User: The target is 4a-hydroxytetrahydrobiopterin dehydratase.

Target sequence: MWKETDGKLQQTFKFKDFSEAFAFMTRVALAAESMQHHPDWSNEYNKVNISLCTHDAGDVITEKDHKLAKAIDKIMA

Starting binder: SYRRWLRNIHKMQKYGTEFANKLEKKYGDSPKGKEFKKLKKKYDEQHKEFERLFEEVEKNPKEDKELKEKLEKALKELLLSMLPLIDSAMELLN

Co-folded model of the target and the binder:
């Protein structure tokens, strides 16, 4: 579930291993490129941390962030 | 920013290539390894092209619309080549 903290939508995803985490990141990257709206992320082996905000709007959450969050949720479904 | 996103992808690709190299070394001669090597060859070609364009963008701070469009296309092709490679890697590890 996405948490709204520090003006960002944030979530940590955990996977079985690096291969699963990398597959997820690849699918997220494809969605982000398709939408031309990109996350901040980090990866620690089987964990992926994602933070969403709109820098062009002054580092706040916009509808673009909600749309990308929905696309990411669909990848996990 | 888009440059920050590109750097994140570039970092991800280095880890992905390093992981793929290890799998090729360990499993490349197996029956499933032959399919993995074929997919990895395609991935390596796309990664090389992405790396070339990424370096060109990093050297030139001014935006070039044609260069940016080439990079966006190369990134999409790279990401699309990664999906079957990852599926093949999971088959090796099962």
């Amino acid at each position: 579930m996405w948490k709204e903290t520090d003006g960002k939508l944030q979530q940590t995803f955990k996977f079985k291993d690096f291969s699963e985490a990398f597959a997820f990141m690849t699918r997220v990257a494809l969605a982000a490129e398709s939408m031309q709206h990109h996350p901040d992320w980090s990866n620690e082996y089987n964990k992926v941390n994602i933070s969403l905000c709109t820098h062009d709007a002054g580092d706040v959450i916009t509808e673009k962030d909600h749309k990308l969050a929905k696309a990411i949720d669909k990848i996990m479904a | 920013s888009y440059r920050r996103w590109l750097r994140n992808i570039h970092k991800m690709q280095k880890y992905g290539t390093e992981f793929a190299n290890k799998l090729e070394k360990k499993y490349g001669d197996s029956p499933k390894g032959k399919e993995f090597k074929k997919l990895k060859k395609k991935y390596d070609e796309q990664h090389k092209e992405f790396e070339r364009l990424f370096e060109e963008v990093e050297k030139n701070p001014k935006e070039d619309k044609e260069l940016k469009e080439k990079l966006e296309k190369a990134l999409k092709e790279l990401l699309l080549s990664m999906l079957p490679l990852i599926d093949s890697a999971m088959e090796l590890l099962n």

Reply: All structures and binding effects here are predictions from computer-modelled interfaces, not measurements.

User: What does p.Ser1Thr + p.Tyr2Trp + p.Leu83Arg do to the binder?

Reply: Binder Ser1 has no stable contact, Tyr2 rests on target His38, and Leu83 on target Thr26, Arg27 and Leu30. The step is predicted to impair binding, so the start remains the current lead. Trp2 loses His38, and Arg83 sits near Arg27, where like charges probably repel.

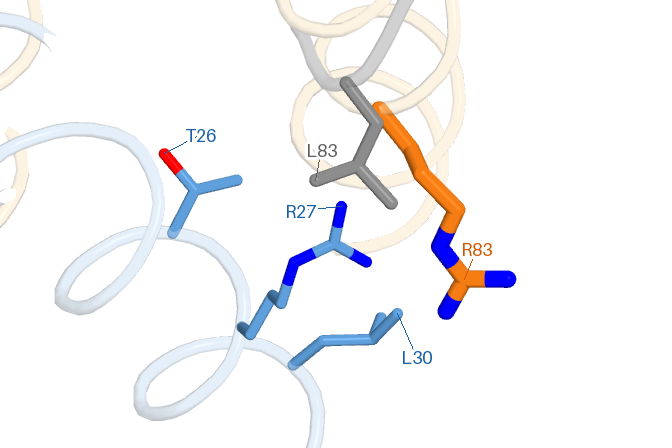
Binder p.Leu83Arg (old side chain gray, new orange) beside target Thr26, Arg27 and Leu30 (blue). Only one of the repeated predictions is pictured each time, with dashes for its possible hydrogen bonds; the text goes by what most predictions agree on, which may be fewer bonds.

User: And p.Glu72Pro + p.Met82Gln?

Reply: Glu72 grazes target Gln36, while Met82 lies against target Phe22 and Thr26. This is a far better predicted binder and becomes the current lead. Gln82 keeps both partners and hydrogen-bonds to Thr26, whereas Pro72 only brushes target Glu33. Pairing an amide with the threonine hydroxyl plausibly helps, though neither swap is isolated.

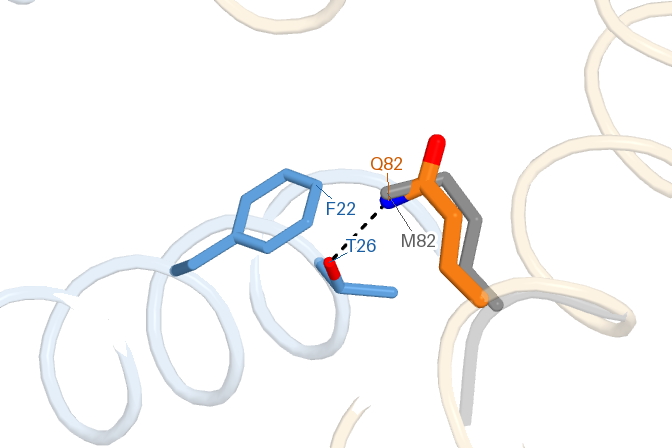
Binder p.Met82Gln with target Phe22 and Thr26.

User: What about p.Tyr2Leu + p.Leu80Asp + p.Leu83Asn?

Reply: Tyr2 now contacts target His38 and hydrogen-bonds to Glu33; Leu80 meets target Leu30, and Leu83 target Thr26 and Arg27. The predicted effect is strongly negative. All three replacements hardly reach the target, and the lost packing likely outweighs a new salt bridge from binder Asp87 to Arg27.

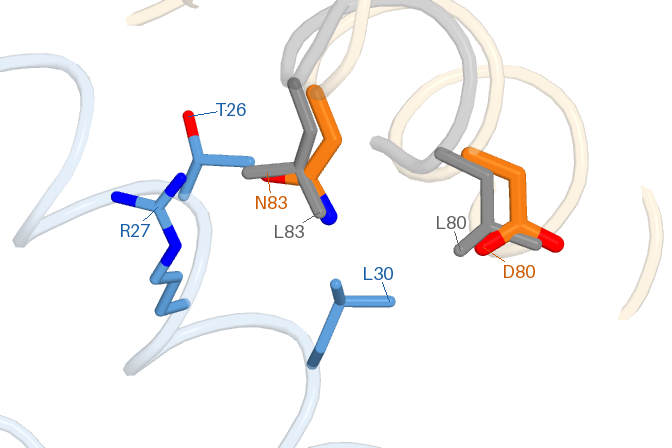
Binder p.Leu80Asp + p.Leu83Asn near target Thr26, Arg27 and Leu30.

User: How does p.Pro72Met + p.Leu79Val + p.Gln82Leu fare?

Reply: Pro72 skims target Glu33, Leu79 covers target Thr26, Ala29 and Leu30, and Gln82 holds target Phe22 and Thr26. The step is computed to be very unfavorable. No reliable bound arrangement emerges, so contacts cannot explain it, although leucine cannot supply Gln82's hydrogen bond.

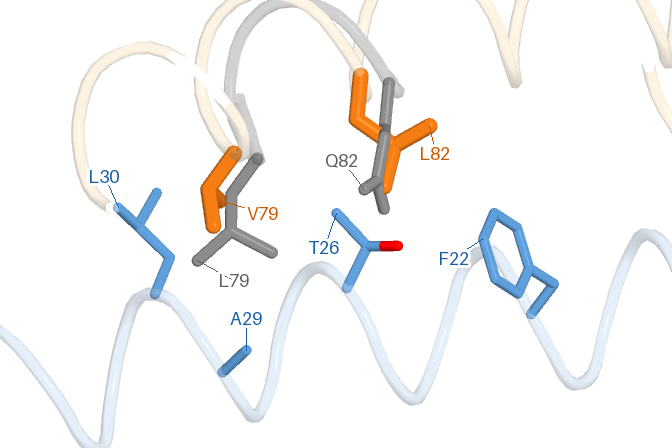
Binder p.Leu79Val + p.Gln82Leu with target Phe22, Thr26, Ala29 and Leu30.

User: And p.Tyr15Phe + p.Lys76Glu + p.Leu79Lys?

Reply: Tyr15 leans on target Phe18, Lys76 grazes target Leu30, and Leu79 sits on target Thr26, Ala29 and Leu30. This is predicted to be highly deleterious. Lys79 keeps those neighbors, probably at the cost of putting charge on a largely nonpolar patch. Phe15 and Glu76 make only slight contact, and binder Gln82 loses its hydrogen bond.

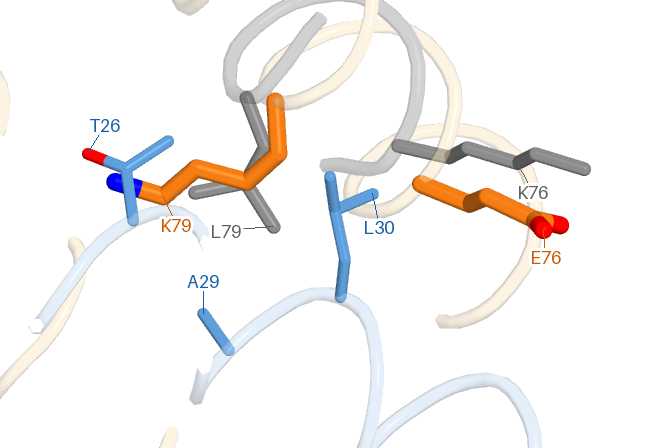
Binder p.Lys76Glu + p.Leu79Lys beside target Thr26, Ala29 and Leu30.

User: What happens with p.Phe19Glu + p.Leu75Glu + p.Met90Ser?

Reply: Binder Phe19 touches target Phe18 and Ser19, Leu75 target Glu33, and Met90 target Ser19 and Glu20. The result is a much poorer predicted binder. Glu19 and Ser90 disengage, and Glu75 puts negative charge beside Glu33, which loses its hold on binder Tyr2. Both lost packing and repulsion may contribute.

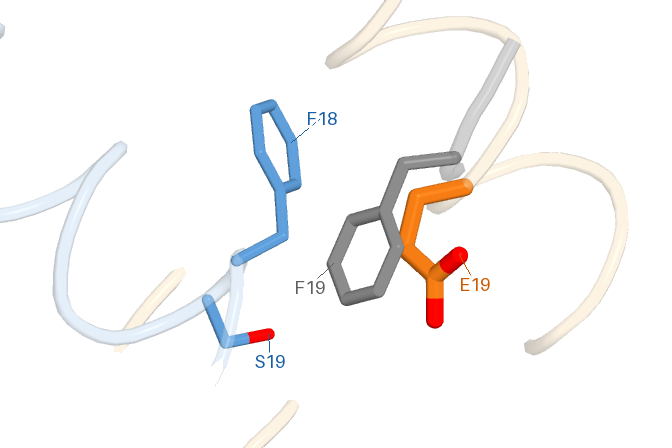
Binder p.Phe19Glu with target Phe18 and Ser19.

User: How about p.Asn8Met + p.Ile86Val + p.Met90Ile?

Reply: Asn8 meets target Trp41, Ile86 target Phe22 and Ala23, and Met90 target Ser19 and Glu20. The step is predicted to improve binding and becomes the current lead. Val86 and Ile90 keep those partners, Met8 spans Trp41 and target Asp40, and binder Asp87 forms a salt bridge with target Arg27. Methionine's longer reach may help, but the credit cannot be divided.

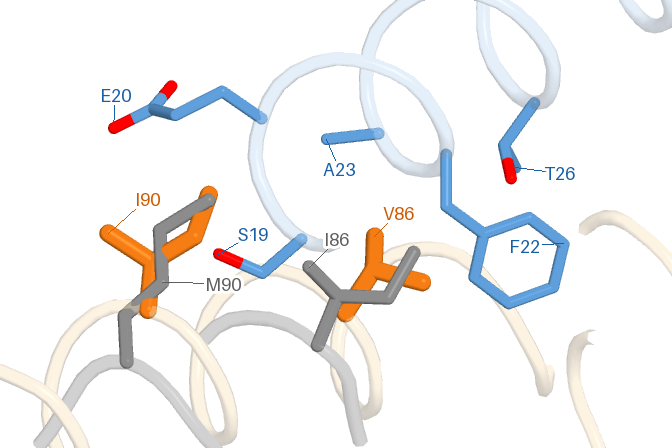
Binder p.Ile86Val + p.Met90Ile near target Ser19, Glu20, Phe22 and Ala23.

User: And p.Leu80Lys + p.Ile90Asn?

Reply: Leu80 rests on target Leu30, and Ile90 on target Ser19 and Glu20. The pair is predicted to be neutral and is not kept. Lys80 scarcely reaches Leu30, but binder Leu83 picks up that contact and Asn90 hydrogen-bonds to Ser19, perhaps an even trade.

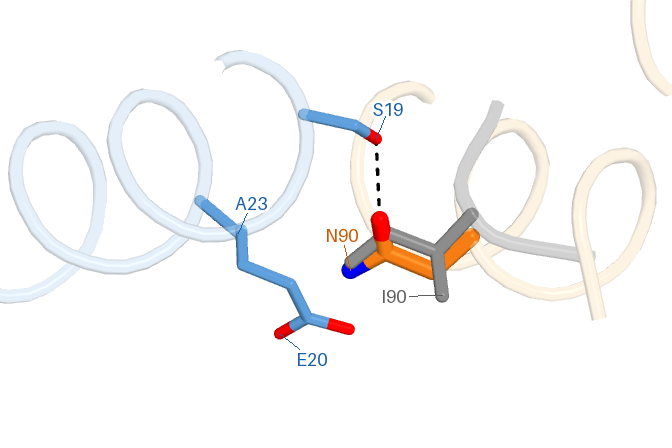
Binder p.Ile90Asn beside target Ser19, Glu20 and Ala23.

User: What does p.Trp5Val + p.Pro72Arg + p.Asn94Asp do?

Reply: Trp5 nestles among target Ala29, Ala32, His38, Pro39 and Trp41 and hydrogen-bonds to Glu33. Pro72 and Asn94 graze target Glu33 and Lys16, respectively. The swaps are predicted to impair binding severely. Val5 retains only His38. Arg72 and Asp94 form salt bridges with Glu33 and Lys16, apparently too little to make up for the vacated pocket.

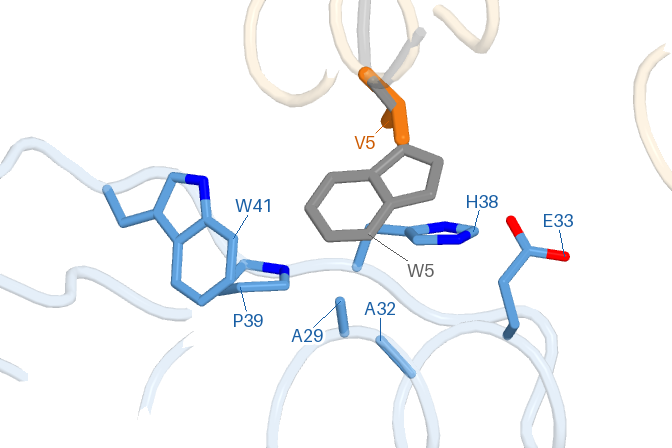
Binder p.Trp5Val among target Ala29, Ala32, Glu33, His38, Pro39 and Trp41.

User: And p.Tyr2Phe + p.Leu79Asn + p.Ile90Tyr?

Reply: Tyr2 engages target Glu33 and His38, Leu79 target Ala29 and Leu30, and Ile90 target Ser19 and Glu20. This combination is computed to be strongly unfavorable. Phe2 lacks the hydroxyl that bonds to Glu33, Asn79 loses Ala29, and Tyr90 finds no lasting contact. A small polar residue probably suits the patch under position 79 poorly.

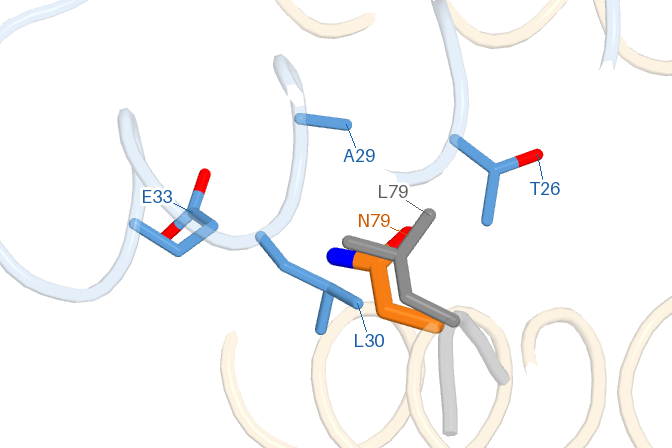
Binder p.Leu79Asn with target Thr26, Ala29, Leu30 and Glu33.

User: What about p.Trp5Asn + p.Leu93Ser + p.Asn94Glu?

Reply: Trp5 fills its pocket, while Leu93 and Asn94 brush target Ser19 and Lys16, respectively. The predicted effect is negative. Asn5 keeps just target His38, Ser93 stays marginal and Glu94 is free. Losing the large indole ring is the likeliest cause.

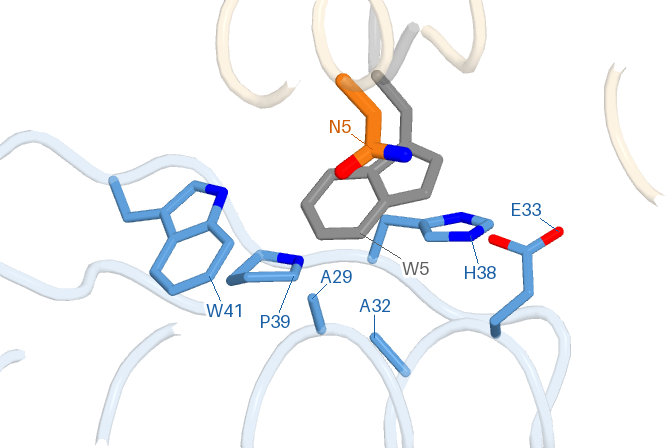
Binder p.Trp5Asn among target Ala29, Ala32, Glu33, His38, Pro39 and Trp41.

User: How does p.Arg4Tyr + p.Leu79Trp + p.Gln82Leu compare?

Reply: Arg4 forms a salt bridge with target Asp40, Leu79 contacts target Ala29 and Leu30, and Gln82 target Phe22 and Thr26. This is a far poorer predicted binder. Tyr4 trades the bridge for a hydrogen bond, and Leu82 packs without bonding to Thr26. Trp79 adds target Thr26 and Glu33, but binder Leu75 and Leu80 lose their packing, suggesting crowding.

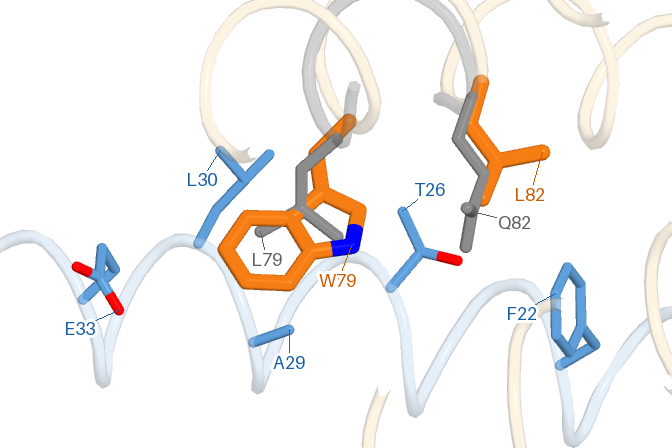
Binder p.Leu79Trp + p.Gln82Leu near target Phe22, Thr26, Ala29, Leu30 and Glu33.

User: And p.Leu23Val + p.Leu80Lys + p.Ile90Glu?

Reply: Binder Leu23 has no stable contact; Leu80 meets target Leu30, and Ile90 target Ser19 and Glu20. The predicted effect is neutral, so the current lead stands. Val23 stays uninvolved and Lys80 loosens. Glu90 hydrogen-bonds to Ser19 and the Glu20 backbone, possibly offset by repulsion from target Asp17 and Glu20.

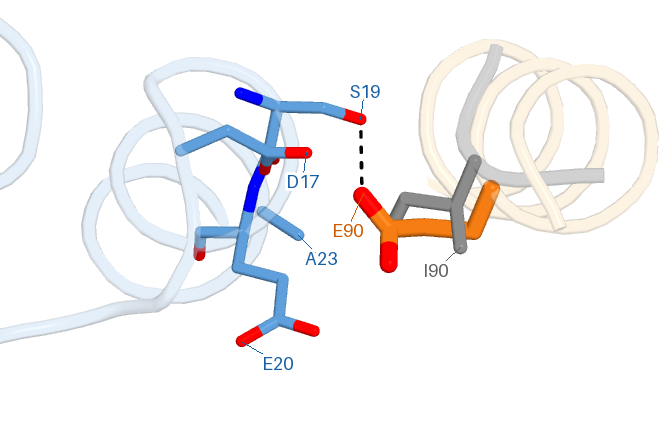
Binder p.Ile90Glu beside target Asp17, Ser19, Glu20 and Ala23.

User: What comes of p.Trp5His + p.Leu80Tyr?

Reply: Trp5 occupies its pocket, and Leu80 lies on target Leu30. The step is predicted to be deleterious. Tyr80 keeps Leu30. His5 holds target His38, Pro39 and Trp41, hydrogen-bonding to the last, but seems too small to reach Ala29, Ala32 and Glu33. Binder Tyr2 also loses Glu33.

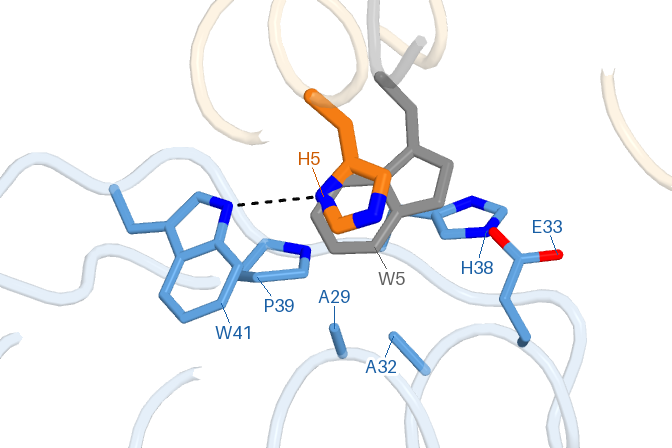
Binder p.Trp5His among target Ala29, Ala32, Glu33, His38, Pro39 and Trp41.

User: And p.Tyr2Phe + p.Ile9Ala + p.Phe19Tyr?

Reply: Tyr2 engages target Glu33 and His38, Ile9 skims target Ala29 and Trp41, and Phe19 rests on target Phe18 and Ser19. These swaps are computed to be unfavorable. Tyr19 adds a hydrogen bond to Ser19, but Phe2 keeps only His38, Ala9 loses touch, and binder Trp5 slips off target Ala32. The missing bond to Glu33 may be part of the cost.

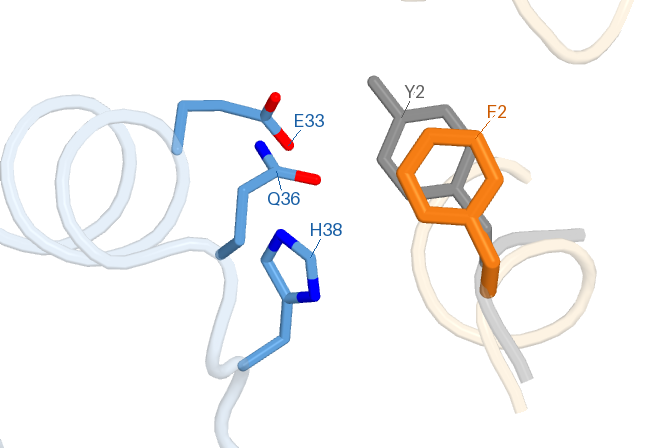
Binder p.Tyr2Phe with target Glu33, Gln36 and His38.

User: What about p.Met12Leu + p.Tyr15Lys + p.Leu80Gln?

Reply: Met12 sits against target Phe22, Met25 and Trp41, Tyr15 grazes target Phe18, and Leu80 meets target Leu30. The step is predicted to be beneficial and becomes the current lead. Leu12 keeps its partners, and binder Leu83 covers Leu30 as Gln80 withdraws. Lys15 lies along Phe18 and hydrogen-bonds to target Asn43, backbone included. Its long chain and polar tip plausibly suit that mixed surface, though no swap is isolated.

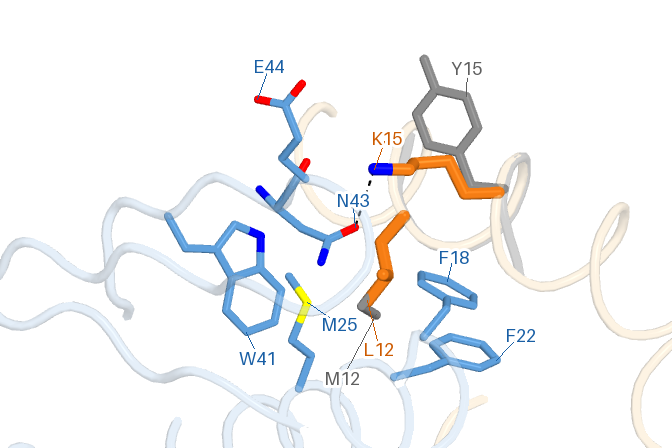
Binder p.Met12Leu + p.Tyr15Lys near target Phe18, Phe22, Met25, Trp41 and Asn43.

User: And p.Arg4Met + p.Lys15Tyr + p.Phe19Met?

Reply: Arg4 pairs with target Asp40, Lys15 engages target Phe18 and Asn43, and Phe19 target Phe18 and Ser19. This is predicted to impair binding greatly. Met4 disengages, while Tyr15 and Met19 retain only Phe18. Losing the polar links to the target's strands probably matters.

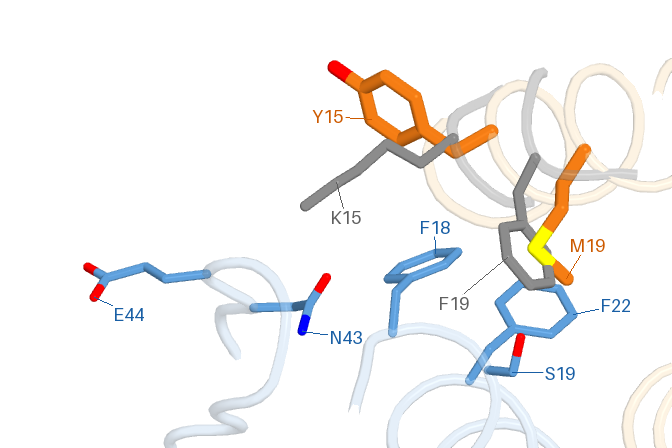
Binder p.Lys15Tyr + p.Phe19Met beside target Phe18, Ser19, Phe22 and Asn43.

User: Which design is best overall?

Reply: The current lead, a far better predicted binder than the start, with a confidently modelled interface. It carries p.Asn8Met + p.Met12Leu + p.Tyr15Lys + p.Glu72Pro + p.Leu80Gln + p.Met82Gln + p.Ile86Val + p.Met90Ile.

Final binder: SYRRWLRMIHKLQKKGTEFANKLEKKYGDSPKGKEFKKLKKKYDEQHKEFERLFEEVEKNPKEDKELKEKLPKALKELLQSQLPLVDSAIELLN

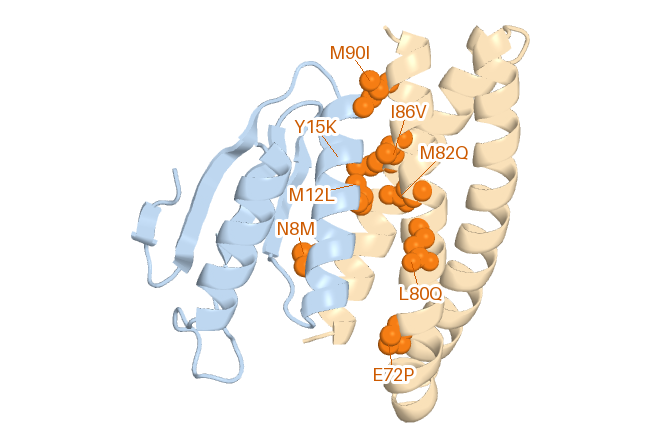
The final complex, with the target pale blue, the binder pale orange and side chains changed from the start as orange spheres.

User: What does this target want from a binder?

Reply: Because the swaps come in groups, individual roles are inferred. The predictions favor a nonpolar core on the binder's first and third helices: tryptophan at 5 for the pocket by target Trp41, leucine at 79 and 83 around target Leu30, aliphatic residues at 8, 12 and 86 over target Trp41 and Phe22, and an aromatic ring at 19 against target Phe18.

Around that core they favor matched polar pairs, binder to target: Tyr2 to Glu33, Arg4 to Asp40, Lys15 to Asn43, Gln82 to Thr26 and Asp87 to Arg27. Binder positions 80 and 90 tolerate some polar residues. The predictions disfavor shrinking Trp5, making 79 polar or bulky, placing like charges beside target Arg27 or Glu33, and trading core packing for salt bridges at the rim.